# Side-chain swaps in a nanobody against Marinobacter ribonuclease HII

A tryptophan, the bulkiest residue of the site, lay among phenylalanine, leucine, isoleucine and valine side chains on the target's β-strands. The target was ribonuclease HII from Marinobacter, possibly a single domain of it, and the binder was a nanobody.

Target sequence: MVDRSASLSWNAPTDRENGDDLSPYDLERYVIRYGTDRNNLDKQVQVDNVGGLETMSYDVENLSAGTWYFTIQVEDVDGLMSAPSAPVSKTI

Starting nanobody: QLQLVESGGGLVQAGGSMRLSCAASGTFDELKMGWHRQAPGKQRELVAKILEGVIYYDDSVKGRFTISRDNTKNTVYLQMNSLKVEDTAVYYCAAETQGPLEIWYWGQGTQVTVSS

Modelled complex:
């Protein structure tokens, strides 16, 4: 059976990229970007932050055959976005 | 594509022992490997995991369960001793990549039933 999904998980950040402390209540949502072109991740999903959770997860489904690359960014309540994570990949 | 296949489950009396195996096909290096379980009516929970000799156990199984890994056979094991009825569950082998964003791979599960 061909597995056509990617099960993703991540932890809430505890510091901003400059090292300042980050409260879970400062976070608005996470943006997962993905695609088959490592240099052009043209699909995305947004996962709303549920305050107090240390670990979040999301299943990306209905992936066509091929190698898919995924990154994640976090958006704070003021709309500021972190840099994307280093890409991870799964071959379907 | 990484595939995980569990074996070794079945029926055992309380106080007994059982060993689960999980064979990985595909790239095995640099993955955290582990075991989760899902009892009837409950959410899936982490039981044990191992990465490069660093091991975690859930408090409910410490001292009774042992996880080990054989990289030459691409296999992870769960030795379960002093089994209790509460250990009854479907046991899933799991692998996860490392990093801020993790990709998870799951086996199909093997039933462990502990009778009183």
């Amino acid at each position: 059976m061909v597995d056509r999904s990617a099960s993703l998980s991540w932890n809430a950040p505890t510091d901003r990229e400059n090292g300042d402390d980050l409260s879970p209540y400062d976070l608005e949502r996470y943006v997962i970007r993905y695609g088959t072109d490592r240099n052009n991740l043209d699909k995305q999903v947004q996962v709303d932050n549920v305050g107090g959770l240390e670990t979040m997860s999301y299943d990306v489904e209905n992936l066509s055959a091929g190698t898919w690359y995924f990154t994640i960014q976090v958006e704070d309540v003021d709309g500021l976005m972190s840099a994307p994570s280093a890409p991870v990949s799964k071959t379907i | 594509q990484l595939q995980l296949v569990e074996s070794g489950g079945g029926l055992v009396q309380a106080g007994g022992s059982m060993r689960l195996s999980c064979a990985a096909s595909g790239t095995f290096d640099e993955l955290k490997m582990g075991w989760h379980r899902q009892a009837p009516g409950k959410q899936r929970e982490l039981v044990a995991k191992i990465l490069e000799g660093v091991i975690y156990y859930d408090d409910s199984v410490k001292g009774r369960f042992t996880i080990s890994r054989d990289n030459t056979k691409n296999t992870v094991y769960l030795q379960m001793n002093s089994l209790k009825v509460e250990d009854t569950a479907v046991y899933y082998c799991a692998a996860e990549t490392q990093g801020p964003l993790e990709i998870w791979y799951w086996g199909q599960g093997t039933q462990v039933t502990v009778s009183s």

All structures and outcomes here were computed predictions; nothing was measured experimentally. Residues are numbered sequentially, not by an antibody scheme.

The nanobody met the target through residues 101 to 105 of its third binding loop, CDR3. Each mutant was built from and compared with the template, the best design up to that point.

## L101Y, E102N and I103V

The binder's Leu101 lay against the target's Leu8, Trp10, Phe70, Thr71, Ile72 and Val88. Glu102 hydrogen-bonded to target Ser9, and Ile103 touched target Leu8, Phe70, Val88, Ser89 and Lys90. Swapping all three was predicted to be strongly deleterious. No reliable complex emerged, perhaps because tyrosine crowded the leucine's niche.

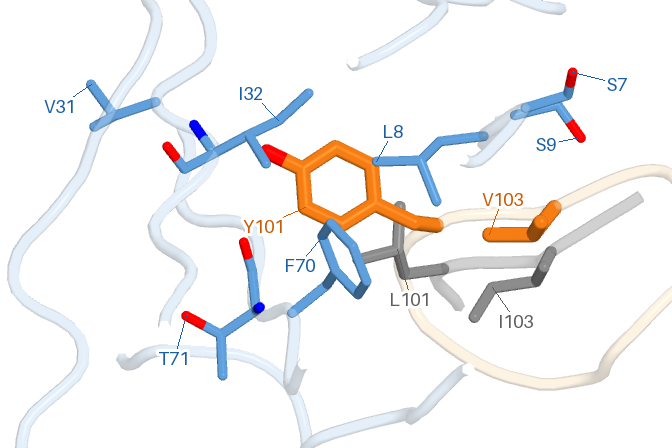
L101Y and I103V overlaid on the template's pose, with old side chains gray, new ones orange, and target residues including Leu8 and Phe70 blue. Only one of the repeated predictions is pictured each time, with dashes for its possible hydrogen bonds; only those that persist from model to model count as bonds in the text.

## L101T, E102T and I103Q

Here the same two hydrophobic residues and the hydrogen-bonding glutamate gave way to uncharged polar side chains. The predicted effect was severely deleterious, and the binder's position became uncertain. Threonine at 101 and glutamine at 103 probably made poor partners for a nonpolar surface.

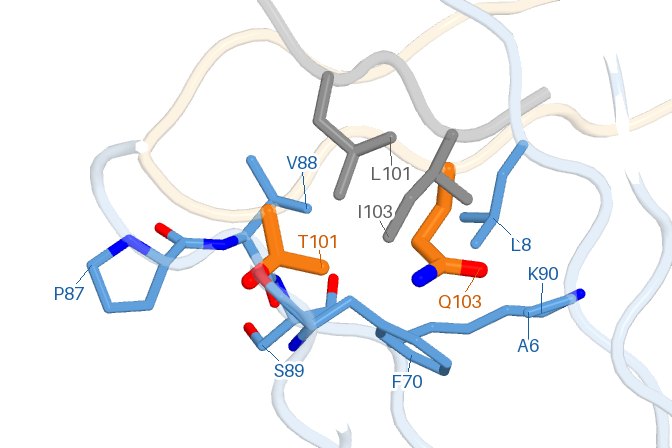
L101T and I103Q on the template's pose, near target Leu8, Phe70 and Val88.

## L101Q and I103L

Both swapped residues had touched target Leu8, Phe70 and Val88. The pair was predicted to be highly deleterious, leaving no dependable contacts to inspect. Since leucine is an isomer of isoleucine, the polar amide at 101 seemed the likelier cause.

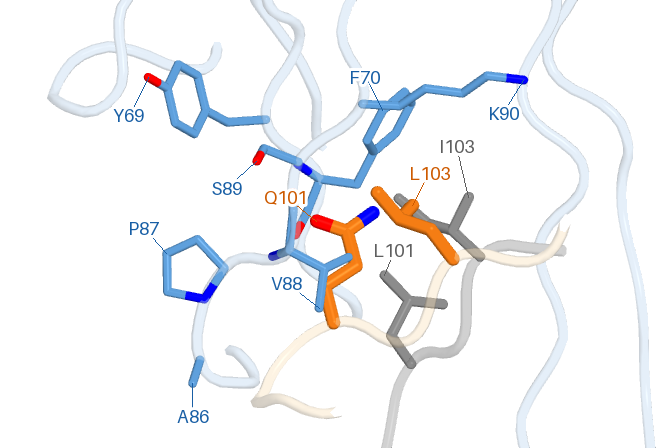
L101Q and I103L on the template's pose, beside target Phe70, Val88 and Lys90.

## E102I, I103L and W104H

Glu102 and Trp104 paired their backbones with target Ser9 and Ser7, respectively, and each made another hydrogen bond to Ser9. Trp104 also leaned on both serines, while Ile103 covered the hydrophobic patch. Together the swaps were predicted to be beneficial, and this mutant became the template.

Ile102 kept only the backbone bond. Leu103 gained target Ala6 but lost Phe70 and Ser89, and His104 preserved the tryptophan's interactions while adding target Leu8. No single swap could be credited, although the tolerance of Leu103 further implicated Gln101 in the preceding mutant.

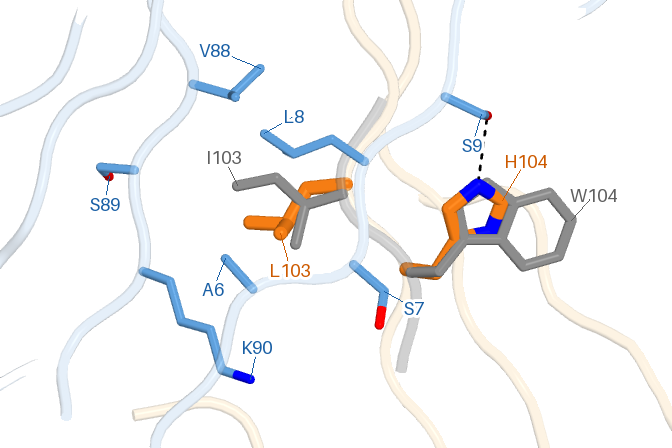
I103L and W104H with target Ala6 to Ser9 and Val88 to Lys90.

## L101Y and H104S

Leu101 now touched target Leu8, Phe70, Thr71, Ile72 and Val88, and His104 lay along target Ser7 to Ser9. This combination was predicted to be strongly deleterious. The binder could not be placed reliably; excess bulk at 101, loss of the ring at 104, or both may have been responsible.

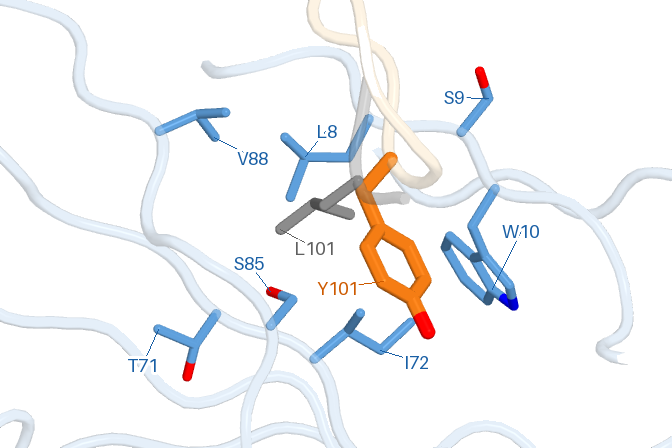
L101Y on the template's pose, among target Leu8, Trp10, Ile72 and Val88.

## P100I, L101N and I102M

Pro100 rested on target Ser85, Leu101 occupied the hydrophobic patch, and Ile102 bonded through its backbone to target Ser9. Replacing them was severely deleterious in the prediction, which gave no trustworthy arrangement. A short, polar asparagine facing nonpolar neighbors was a plausible cause.

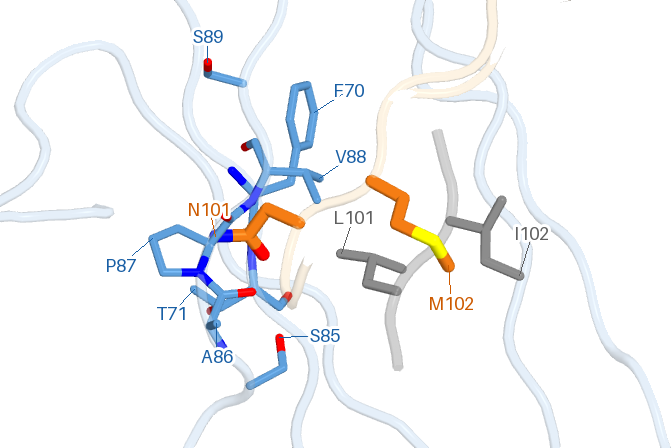
L101N and I102M on the template's pose, near target Phe70, Ser85 and Val88.

## L51D

The binder's Leu51, in CDR2, had no consistent contact with the target. Aspartate there was predicted to be neutral, and the template was retained. The new residue made no lasting contact either, which probably explained why its charge mattered little.

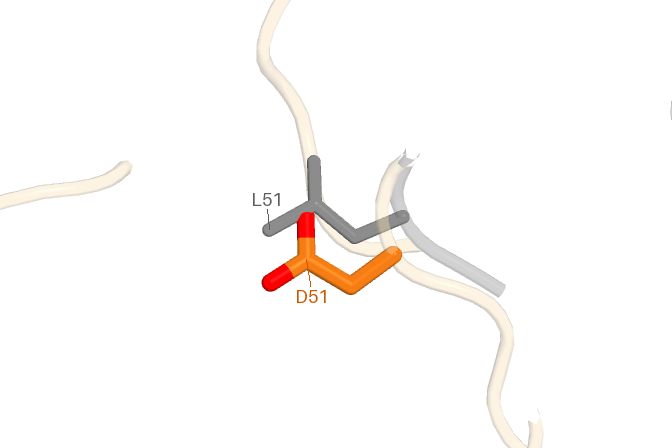
L51D, with no target residue near enough to draw.

## E52G and Y56T

Neither Glu52 nor Tyr56 of CDR2 engaged the target steadily. Shrinking both had an essentially neutral predicted effect and was not carried forward. The replacements also lacked steady contacts, suggesting that CDR2 lay outside the interface.

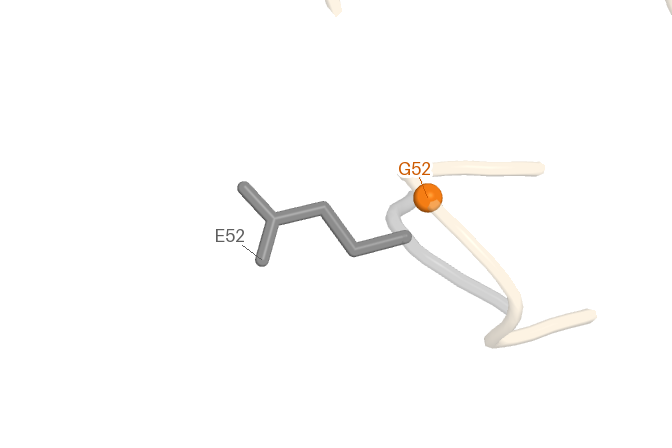
E52G, with no target residue within drawing range.

## L103E

Leu103 nestled against target Ala6, Leu8, Val88 and Lys90. On its own, the swap to glutamate was predicted to be strongly deleterious, and no credible complex remained. The cost of stripping water from a carboxylate among hydrophobic residues probably outweighed any attraction to the target's lysine.

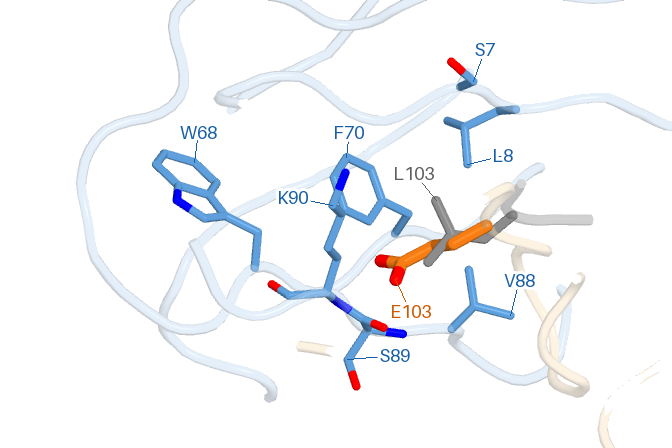
L103E on the template's pose, beside target Leu8, Phe70, Val88 and Lys90.

## Y105W

Tyr105 lay against target Lys90 and hydrogen-bonded to the backbone of target Ser89. Tryptophan was predicted to be beneficial and entered the template.

Trp105 kept the lysine contact without the hydrogen bond. Elsewhere, binder Thr97 reached target Val88 and binder Leu103 reached target Ser89. The broader ring may have covered the lysine's hydrocarbon stem better and helped the loop settle.

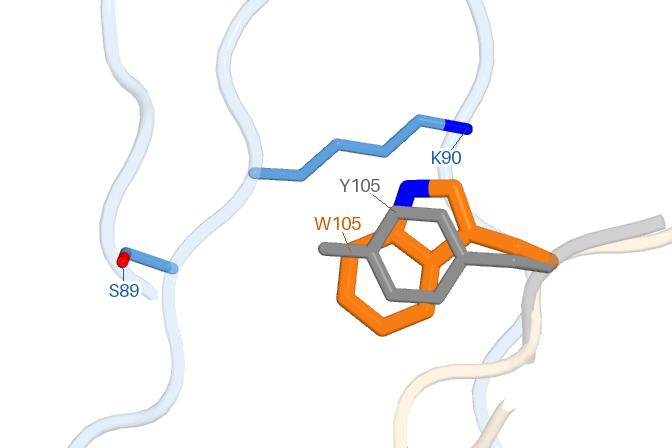
Y105W with target Ser89 and Lys90.

## H104K

His104 touched target Ser7 and Leu8, with a backbone bond to Ser7 and a hydrogen bond to Ser9. The lysine mutant was predicted to be deleterious and was set aside. Only the backbone bond survived, suggesting that a flexible chain could not replace a flat, hydrogen-bonding ring.

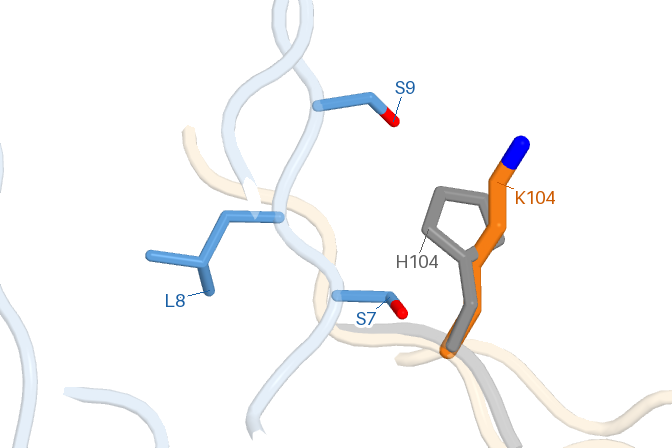
H104K with target Ser7, Leu8 and Ser9.

## I102L, L103V and W105Y

Ile102 paired with target Ser9, Leu103 spanned target Ala6, Leu8 and Val88 to Lys90, and Trp105 rested on that lysine. These conservative swaps were together predicted to be highly deleterious.

Leu102 kept the backbone bond and Tyr105 the lysine contact, but Val103 lost target Ala6 and Ser89, and binder Pro100 parted from target Ser85. Shortening 103 and undoing the favorable swap at 105 probably both contributed.

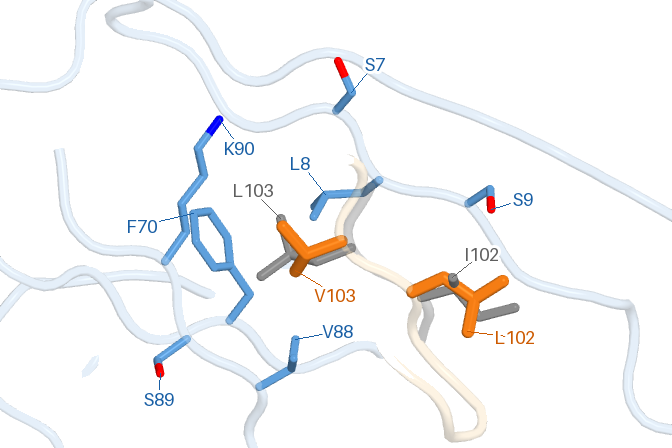
L103V and I102L near target Leu8, Ser9, Val88 and Lys90.

## T97L and L101F

Thr97 touched target Val88, which also formed part of the patch around binder Leu101. Enlarging both was predicted to be severely deleterious, with no well-defined complex. Phenylalanine is nonpolar, so shape may have mattered at 101 as well as hydrophobicity, though Leu97 could also have been responsible.

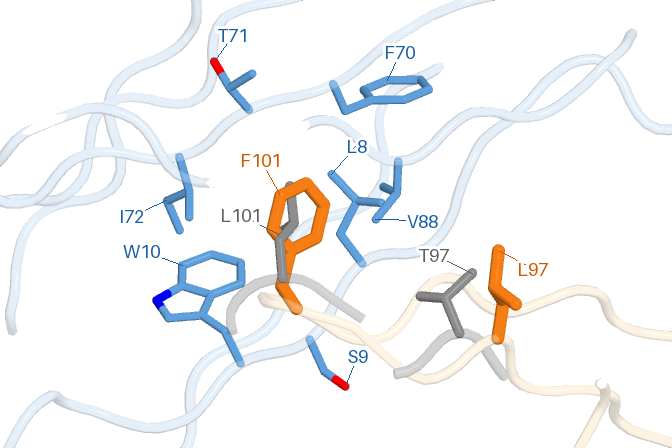
L101F and T97L with target Leu8, Trp10, Phe70 and Val88.

## P100Y and L101N

This mutant altered the proline on target Ser85 and the neighboring leucine on the hydrophobic patch. A strongly deleterious effect was predicted, and the binder's placement was unresolved. Asparagine at 101 had now fared badly with different partners, suggesting a shared cause without isolating it.

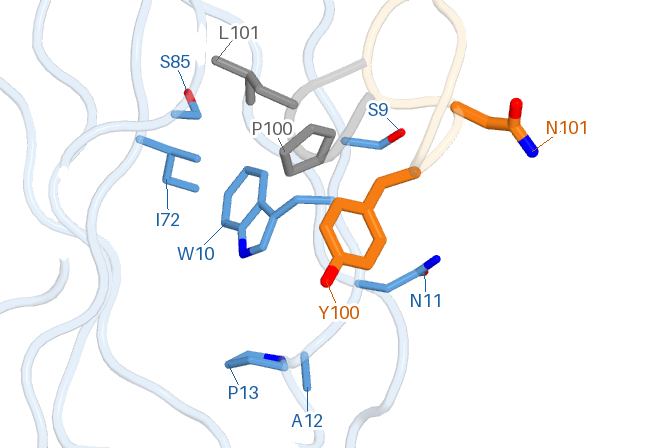
P100Y and L101N on the template's pose, near target Trp10, Ile72 and Ser85.

## L103W and H104S

Leu103 bridged the target strands carrying Leu8 and Val88, while His104 contacted target Ser7 to Ser9. The double swap was predicted to be highly deleterious and yielded no reliable structure. Tryptophan may have been too large for 103, and serine too small to cover the strand from 104.

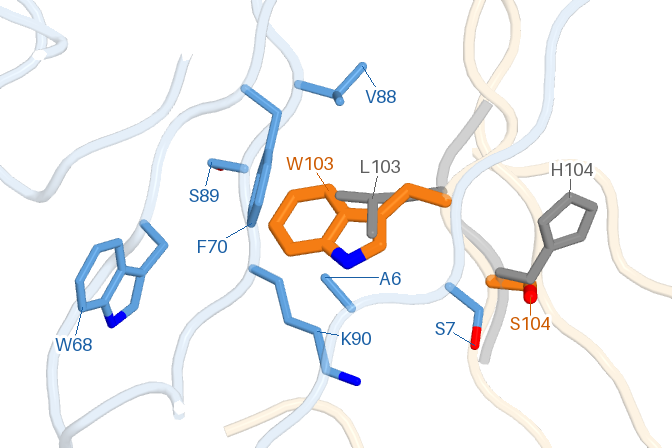
L103W and H104S on the template's pose, beside target Ala6, Ser7, Phe70 and Lys90.

## P100V and H104W

Pro100 contacted target Ser85; His104 lay on target Ser7 and Leu8 and hydrogen-bonded to Ser7 and Ser9. The two swaps were predicted to be beneficial, and both were kept.

Val100 still touched Ser85, and Trp104 retained both bonds and the Ser7 contact but lost Leu8. These contacts did not explain the gain. Valine's preference for extended backbones may have helped, but neither swap was tested alone.

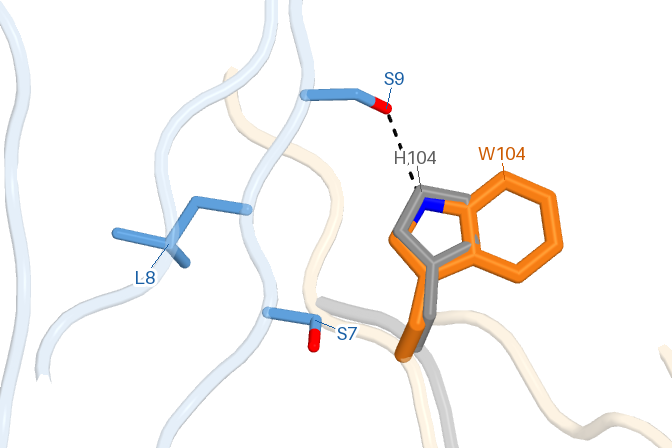
H104W with target Ser7, Leu8 and Ser9.

## The design with P100V, E102I, I103L and Y105W

This last mutant was the best overall, with a confidently modelled interface, and was predicted to be far better than the start. Position 104 had returned to tryptophan.

Final nanobody: QLQLVESGGGLVQAGGSMRLSCAASGTFDELKMGWHRQAPGKQRELVAKILEGVIYYDDSVKGRFTISRDNTKNTVYLQMNSLKVEDTAVYYCAAETQGVLILWWWGQGTQVTVSS

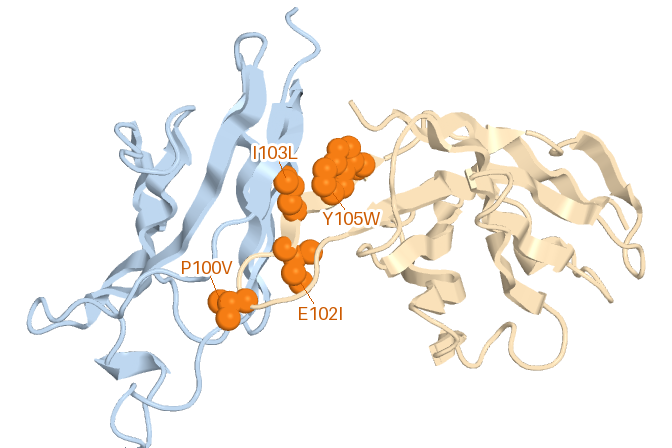
The final complex, with the target pale blue, the binder pale orange and side chains differing from the start as orange spheres.

The predictions favored a CDR3 that paired its backbone with target Ser9 and Ser7 through positions 102 and 104, while leucines at 101 and 103 covered the hydrophobic surface around target Leu8 and Val88. They favored a hydrogen-bonding ring at 104, either tryptophan or histidine, and tryptophan at 105 against target Lys90. Isoleucine served at 102, where the backbone made the contact. At the edges, binder Val100 met target Ser85, Thr97 met target Val88, and framework Gln1 met target Thr91 and Ile72.

The clearest things to avoid were glutamate at 103 and lysine at 104, each predicted to be deleterious alone. Mutants with valine, glutamine or tryptophan at 103, or any tested polar or aromatic residue at 101, also fared poorly, though always alongside other swaps. For both positions, the predictions favored a medium-sized, branched aliphatic side chain.